The target is a DUF2591 domain-containing protein: MNIEQRIAIEKQIVEKIVVDALAAGFKLSVFDGEQTAISKSTDKDKILAELFACDEEYLRFWKDDNHVGSVYLVYGNDGWDVVCDHHLCLDDVLKGATELANQLAEQHG

The starting binder is a nanobody, numbered sequentially along its chain: QLQLVESGGGLVQAGGSMRLSCAASRNIRLYRMGWHRQAPGKQRELVAKIFAEIIDYADSVKGRFTISRDNTKNTVYLQMNSLKVEDTAVYYCAAYRKRTGEQYWGQGTQVTVSS

Predicted starting complex, target first:
């Protein structure tokens, strides 16, 4: 798998997370490890524009003003493993992206 | 091979505190570390996990237990406060790495909370 294929896999999984999170009524922040690049947004295009900027990023999930949980994203490995860890309360909203990642891992495993 | 050794368990009175340690045989920076427990007659359950800024707890221990790690000492800790009799269990340290599927367990340490 070349670099371009890996990046495409990572983007598919992360974009699925963003779409599903917004559909479930979450607002999203993108944290790049030093600063929040976008805060509590519902704008898919603006959120995606701030993602994929660093080797490691966090998506923070909000309901109203309450931080519900986060997803830890790590790029540059196998692609399908871009979701490194997440808070357990996000299992349901992440189900689609998890299934997609498992399908991609099977195709490349 | 990653080896995990738990220590710090023992007998404590309800309302008391105890700190468990888990020493790893090599660097744990790339592992999700966690504590699980198994009470007699029950299934092993997640107590707490930690990976970078992602820290999570079972509902039954939130506000009472704190997980932490020191990557320079390859050690994970579980600070247990306001202990209850229901916290009596064998506590296991666990390490998981999603990229490789590696999963390692310690042998466990007994925690007994007396009333």
């Amino acid at each position: 798998m070349n670099i371009e294929q890996r990046i495409a896999i990572e983007k598919q999984i992360v974009e699925k997370i963003v779409v599903d999170a917004l559909a479930a009524g979450f607002k999203l922040s993108v944290f790049d490890g030093e600063q929040t690049a976008i805060s509590k947004s519902t704008d898919k295009d603006k959120i995606l524009a701030e993602l994929f900027a660093c080797d490691e990023e966090y998506l923070r999930f909000w309901k109203d003003d309450n931080h519900v949980g986060s997803v830890y994203l790590v790029y540059g490995n196998d692609g399908w493993d871009v979701v490194c860890d997440h808070h357990l309360c996000l299992d349901d909203v992440l189900k689609g992206a998890t299934e997609l990642a498992n399908q991609l891992a099977e195709q490349h495993g | 091979q990653l080896q995990l050794v738990e220590s710090g368990g023992g007998l404590v009175q309800a309302g008391g505190s105890m700190r468990l340690s888990c020493a790893a045989s090599r660097n744990i920076r790339l592992y999700r570390m966690g504590w699980h427990r198994q009470a007699p007659g029950k299934q092993r359950e997640l107590v707490a996990k930690i990976f970078a800024e992602i820290i999570d707890y079972a509902d039954s221990v939130k506000g009472r237990f704190t997980i932490s790690r020191d990557n320079t000492k390859n050690t994970v800790y579980l600070q247990m406060n306001s202990l209850k009799v229901e916290d009596t269990a064998v506590y296991y340290c666990a390490a998981y790495r999603k990229r490789t599927g590696e999963q390692y367990w310690g042998q466990g340490t007994q925690v007994t909370v007396s009333s």

All structures and binding effects here are predicted by computation, and none is measured.

Q: The binder's Asp56 rests against target His87 and Leu88 and hydrogen-bonds to the Leu88 backbone, while its Arg99 touches target Asn77 and forms a salt bridge with Asp78. How does binding shift, if at all, with D56I and R99Y?

A: Predicted binding shifts sharply downward, so the starting sequence remains the working design. The variant has no reliable placement on the target. Losing a hydrogen bond may contribute, but the effects of the two mutations cannot be separated.

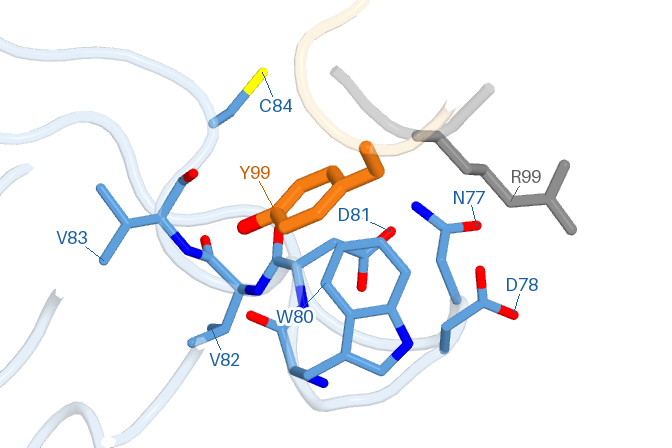
R99Y overlaid on the starting pose, with the old side chain gray, the new one orange, and target residues including Asn77, Asp78 and Asp81 blue. Throughout, dashed lines are the polar contacts of just the one model drawn; the text counts only contacts that most of the models share.

Q: Phe51, in the binder's CDR2 loop, lies against the target strand residues Tyr72, Cys84 and Asp85. Is F51Y a neutral change for binding?

A: No, it is predicted to be very detrimental, and the bound arrangement becomes uncertain. Tyrosine adds only a hydroxyl, which suggests that this spot lacks either the room or a hydrogen-bond partner for it.

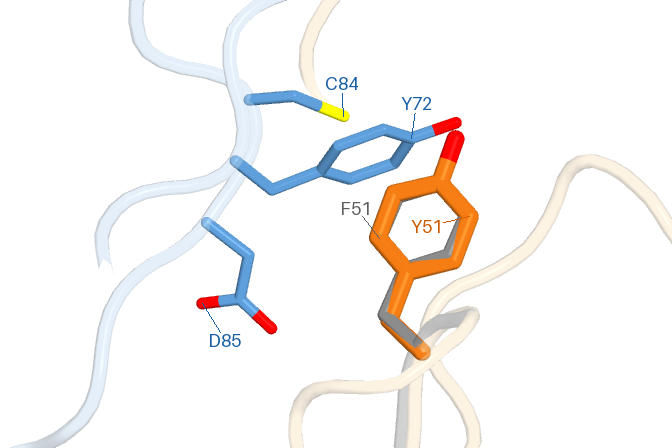
F51Y beside target Tyr72, Cys84 and Asp85.

Q: I need a binder at least as good as the working design, whose Ala52 in CDR2 touches target Tyr72. Does A52Y clear that bar?

A: No, it falls far short in the prediction, with no dependable pose to inspect. Alanine's methyl group probably fits a gap too shallow for an aromatic ring.

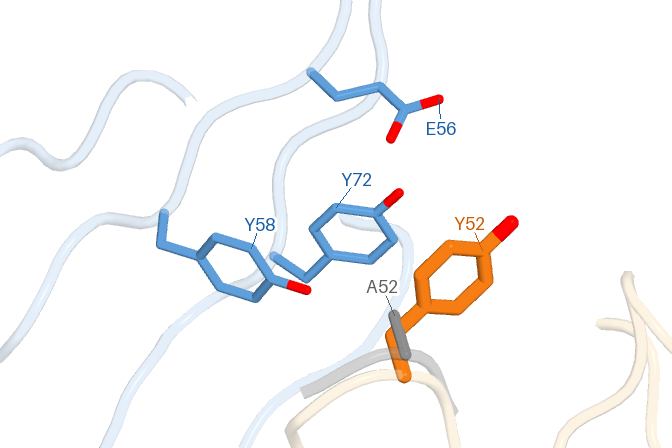
A52Y with target Glu56, Tyr58 and Tyr72.

Q: Binder Phe51 contacts target Tyr72, Cys84 and Asp85. Binder Glu53 leans on target Tyr58, hydrogen-bonds to it through its own backbone, and forms a salt bridge with Arg60. Verdict on F51Q with E53R?

A: Strongly detrimental, as modelled, and the new contacts are unclear. Glutamine puts a polar amide where a hydrophobic ring was, and arginine brings positive charge toward target Arg60. Either could be responsible.

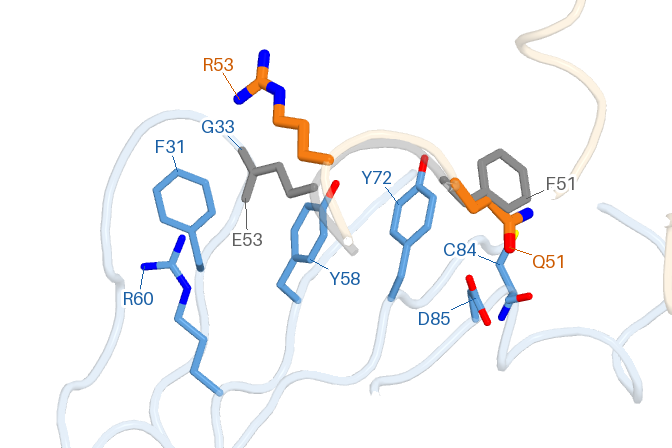
F51Q and E53R overlaid on the working design's pose, near target Tyr58, Arg60 and Tyr72.

Q: In the binder's CDR3 loop, Lys98 hydrogen-bonds to the backbone of target Val83. Which way, if any, does K98V move binding?

A: Downward, by prediction, and the binder's position is no longer well defined. Valine is short and has no side-chain hydrogen-bond donor, so it probably cannot replace lysine's link to that target loop.

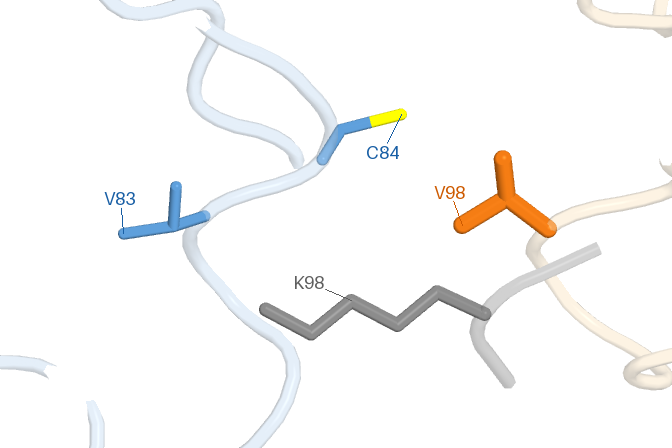
K98V next to target Val83 and Cys84.

Q: The binder's Ile54, in CDR2, nestles among target Tyr58, Ser70, Tyr72, Asp85, His86 and His87. Is I54V neutral as far as binding goes?

A: No, the computed effect is a large loss, and no convincing complex forms. Valine is just one carbon smaller, so this pocket seems to need filling completely.

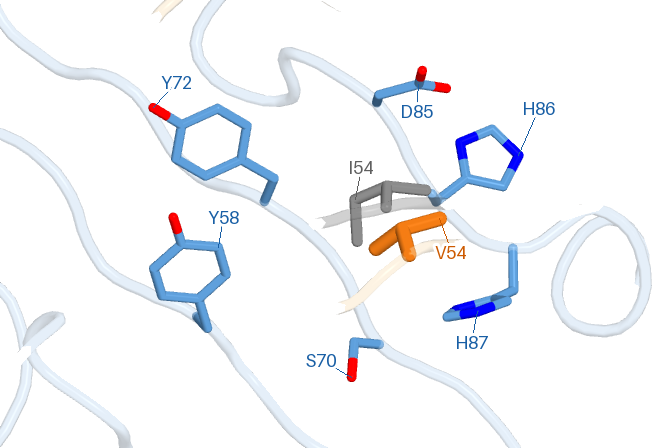
I54V among target Tyr58, Ser70, Tyr72 and His87.

Q: I54Q puts an amide in place of that same isoleucine, between target Tyr58, Tyr72 and His87. Is this design at least as good as the working design?

A: No, it is predicted to fall well below it, and its pose is unresolved. Burying an amide means stripping away its water, a cost this largely aromatic pocket probably does not repay.

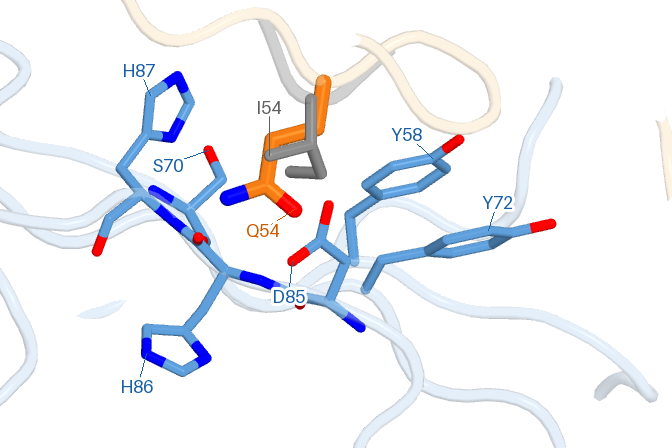
I54Q overlaid on the working design's pose, with target Tyr58, Tyr72 and His87.

Q: Binder Ala52 meets target Tyr72, and binder Asp56 sits against target His87 and Leu88, bonding to the latter's backbone. What is the verdict on A52M with D56Y?

A: Highly detrimental in the prediction, which offers no trustworthy contacts. Both mutations add bulk, and one also removes a hydrogen-bonding carboxylate, so the cause could lie at either site.

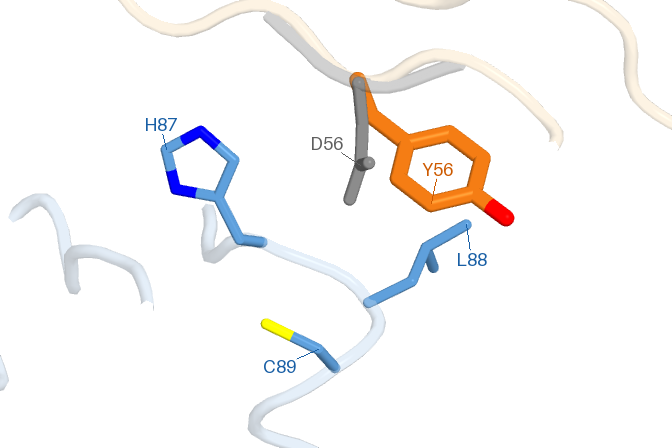
D56Y overlaid on the working design's pose, by target His87, Leu88 and Cys89.

Q: The binder's Arg99, in CDR3, touches Asn77 and pairs with Asp78 on a target loop. Can you tell me how binding shifts, if at all, with R99T?

A: Predicted binding hardly shifts, and the working design keeps its arginine. Thr99 only grazes target Asp81, so the lost salt bridge apparently contributes little, as is common for charge pairs exposed to water.

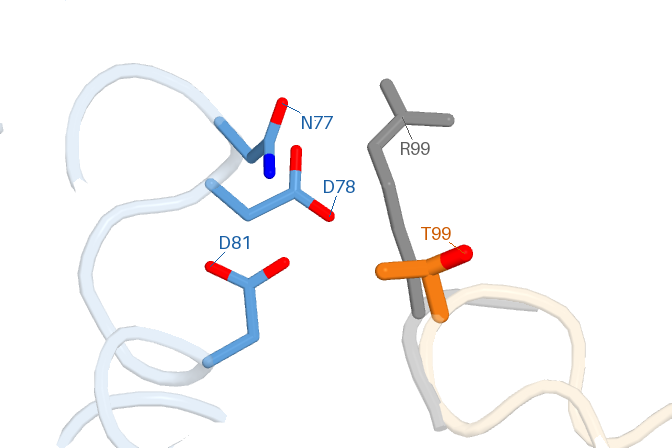
R99T with target Asn77, Asp78 and Asp81.

Q: Binder Asp56 and Lys98 hydrogen-bond to the target backbone at Leu88 and Val83, respectively. Is D56L with K98W a neutral change?

A: No, it is expected to weaken binding greatly, and no clear binding geometry emerges. Hydrophobic replacements probably forfeit those backbone bonds, though each mutation's share is unknown.

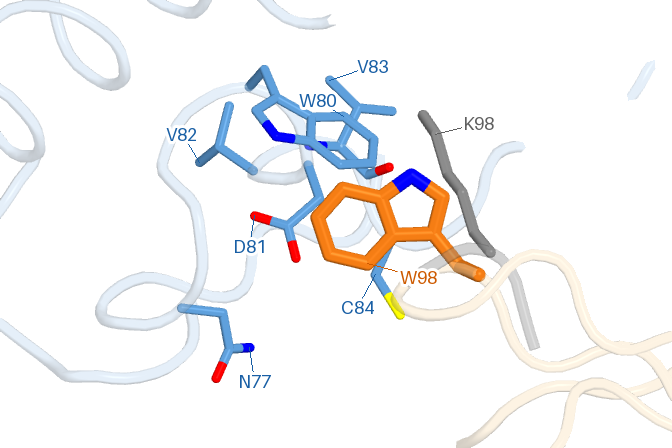
K98W overlaid on the working design's pose, near target Asp81, Val83 and Cys84.

Q: Binder Arg99 contacts target Asn77 and Asp78, while Gly101, also in CDR3, has no lasting contact with the target. Does R99S with G101D measure up to the working design?

A: Yes, it roughly matches it in the prediction, though neither mutation is carried forward. Ser99 brushes target Asn77, Asp78 and Asp81, Asp101 finds no steady partner, and binder Glu53 loses its backbone hydrogen bond to target Tyr58. The arginine again looks dispensable.

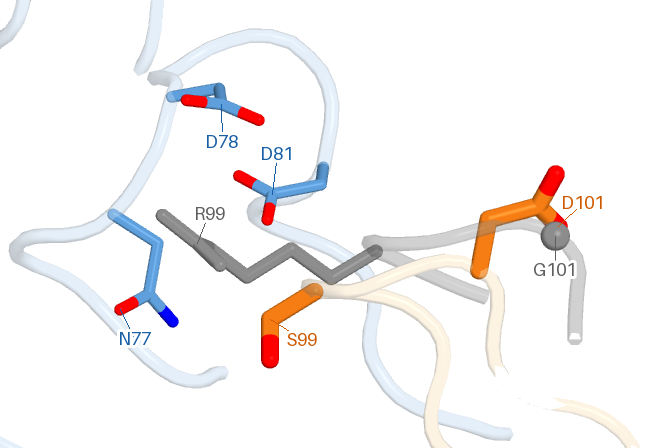
R99S and G101D with target Asn77, Asp78 and Asp81.

Q: In CDR2, Ala52 touches target Tyr72, and Asp56 engages target His87 and Leu88. Verdict on A52W with D56F?

A: Very detrimental, as computed, with the binder's placement left in doubt. The large rings may crowd the target, and phenylalanine cannot make aspartate's hydrogen bond, but this pairing isolates neither effect.

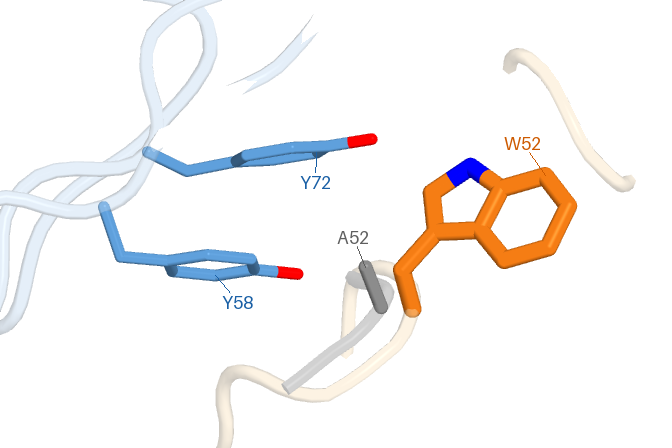
A52W overlaid on the working design's pose, beside target Tyr58 and Tyr72.

Q: Binder Ile54 occupies the pocket lined by target Tyr58, Ser70, Tyr72 and Asp85 through His87. How does binding respond, if at all, to I54L?

A: It drops steeply in the prediction, and no pose is well supported. Leucine shares isoleucine's size and hydrophobicity but branches one carbon farther out, so the pocket appears to select for shape as well.

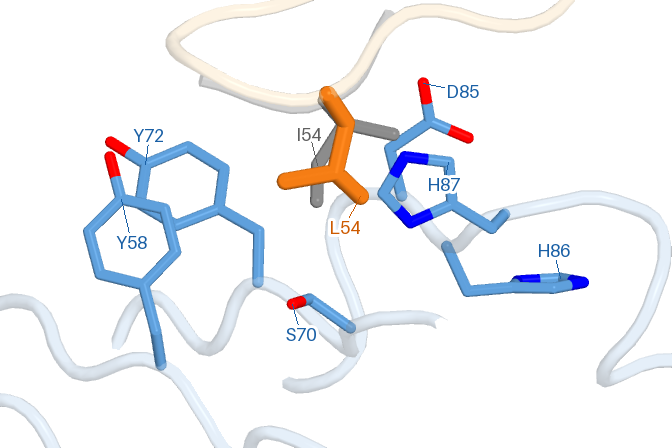
I54L among target Tyr58, Tyr72, Asp85 and His87.

Q: Binder Asp56 lies along target His87 and hydrogen-bonds to the backbone of Leu88, a helix residue. Is D56K neutral for binding?

A: No, it is predicted to be severely detrimental, and its contacts cannot be assigned. Here position 56 changes alone. Aspartate suits the free backbone NH groups at the start of a helix, and lysine cannot accept their hydrogen bonds, which plausibly explains the loss.

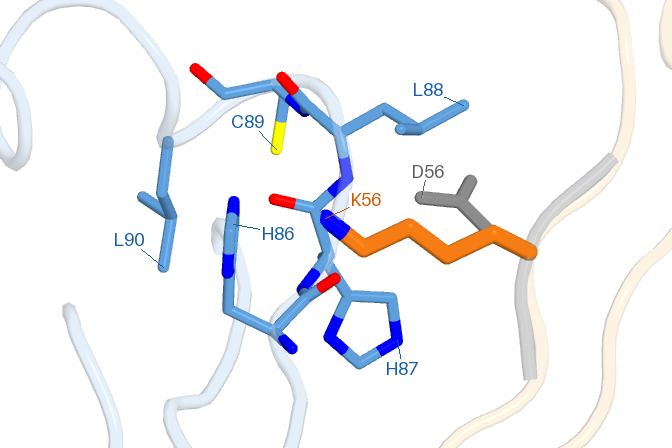
D56K overlaid on the working design's pose, along target His86 through Leu90.

Q: R99H puts an imidazole ring where the binder's arginine touches target Asn77 and pairs with Asp78. Does this design clear the bar set by the working design?

A: Yes, it is predicted to surpass it, and it becomes the working design. His99 stays against target Asn77 and hydrogen-bonds to Asp81, while binder Lys98 gains packing against target Asp81, Val83 and Cys84. Histidine may seat CDR3 more snugly, being more compact than arginine yet able to make a bond that serine and threonine do not.

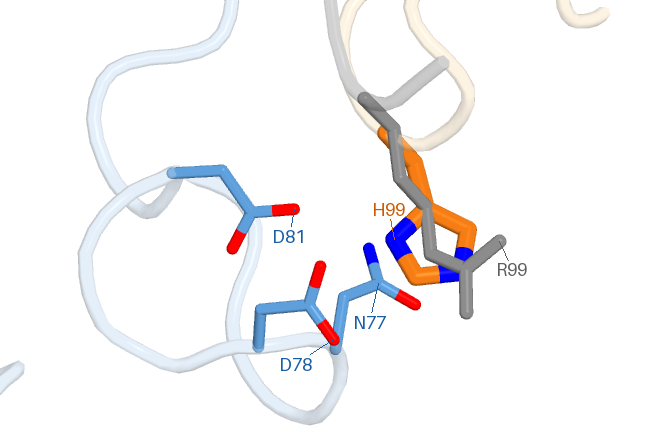
R99H beside target Asn77, Asp78 and Asp81.

Q: With His99 in place, binder Phe51 contacts target Tyr72 and Cys84, and binder Glu53 still engages target Tyr58 and Arg60. Verdict on F51L with E53L?

A: Strongly beneficial in the prediction, and both mutations join the working design. Leu51 keeps only the contact with target Tyr72. Leu53 gives up the Arg60 salt bridge but lies against target Phe31 as well as Tyr58, retaining its backbone hydrogen bond. Covering these aromatic rings may be worth more than the charge pair, although neither mutation is tested alone.

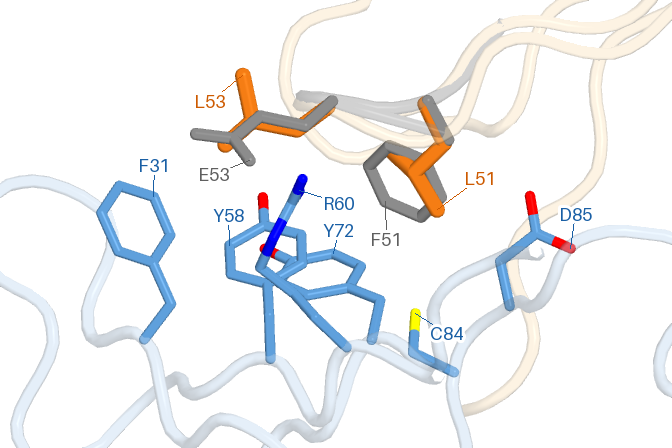
F51L and E53L with target Phe31, Tyr58, Arg60 and Tyr72.

Q: In this working design, Ile54 still sits among target Tyr58, Ser70, Tyr72 and Asp85 through His87. How does binding shift, if at all, with I54Q here?

A: Modelled binding shifts far downward, and isoleucine stays. The variant adopts a different pose, in which Gln54 merely skims target Ile7. The neighbouring leucines apparently cannot compensate for a polar residue at this position.

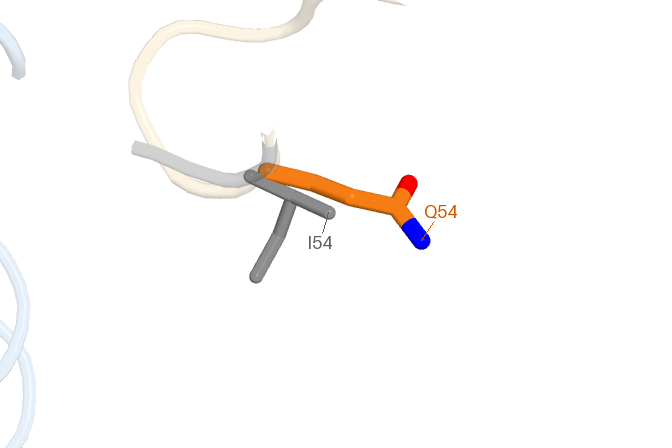
I54Q, with the working design overlaid on the variant's pose.

Q: Binder Ala52, now flanked by leucines, still touches target Tyr72. Is A52W by itself a neutral change?

A: No, it is predicted to be very detrimental and is not kept. Trp52 also rests on target Tyr72, so the contacts do not explain the loss. Strain from the added bulk is possible, and would fit the other large replacements tried here.

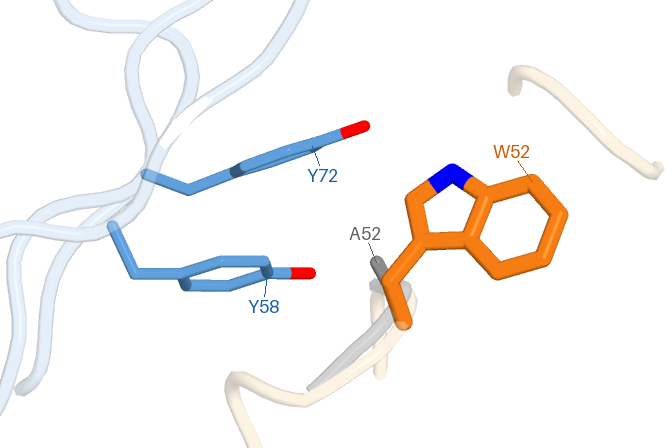
A52W next to target Tyr58 and Tyr72.

Q: Binder Leu53 covers target Phe31 and Tyr58, and binder Asp56 holds target His87 and Leu88. Does L53F with D56L at least equal the working design?

A: No, its predicted binding falls far short, and it lacks a settled pose. Losing aspartate's hydrogen bond is a likely contributor, given the other mutations at position 56, so phenylalanine at position 53 cannot be judged separately.

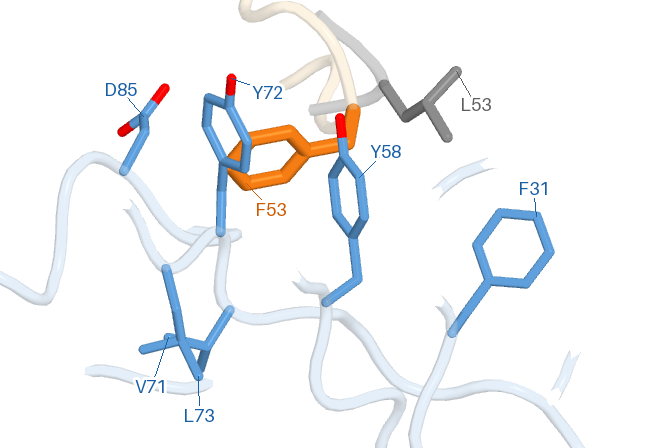
L53F overlaid on the working design's pose, near target Phe31, Tyr58 and Tyr72.

Q: Which design ranks highest overall?

A: The one carrying F51L, E53L and R99H, predicted to bind far better than the start: QLQLVESGGGLVQAGGSMRLSCAASRNIRLYRMGWHRQAPGKQRELVAKILALIIDYADSVKGRFTISRDNTKNTVYLQMNSLKVEDTAVYYCAAYRKHTGEQYWGQGTQVTVSS

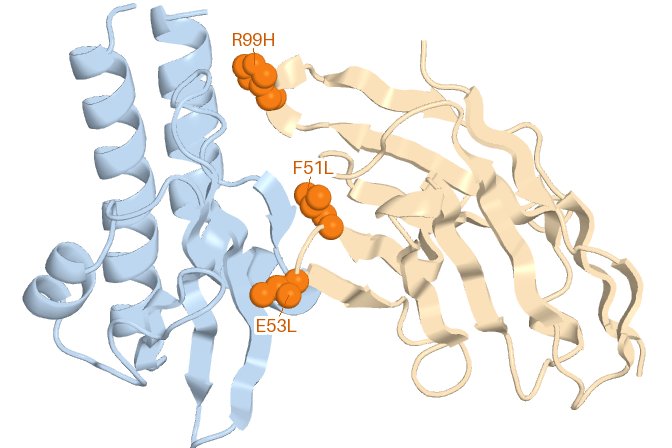
The whole final complex, with the target pale blue, the binder pale orange, and binder Leu51, Leu53 and His99 as orange spheres.

Q: What does this target want from a binder?

A: The predictions favor a closely fitted, mostly hydrophobic CDR2 against the target's strands. That means isoleucine at binder position 54, a small alanine at 52, and leucines together at 51 and 53, facing target Tyr72, Tyr58 and Phe31.

Around that core they favor polar links: binder Asp56 to the backbone of target Leu88, binder Lys98 to that of target Val83, and binder His99 to target Asp81. The binder's Arg32 and Lys49 also meet target Asp85, and its Ile55 backbone bonds to target His87, but these positions go untested.

They disfavor tyrosine at 51, bulky residues at 52, valine at 98, removing the aspartate at 56, and even conservative substitutes for Ile54.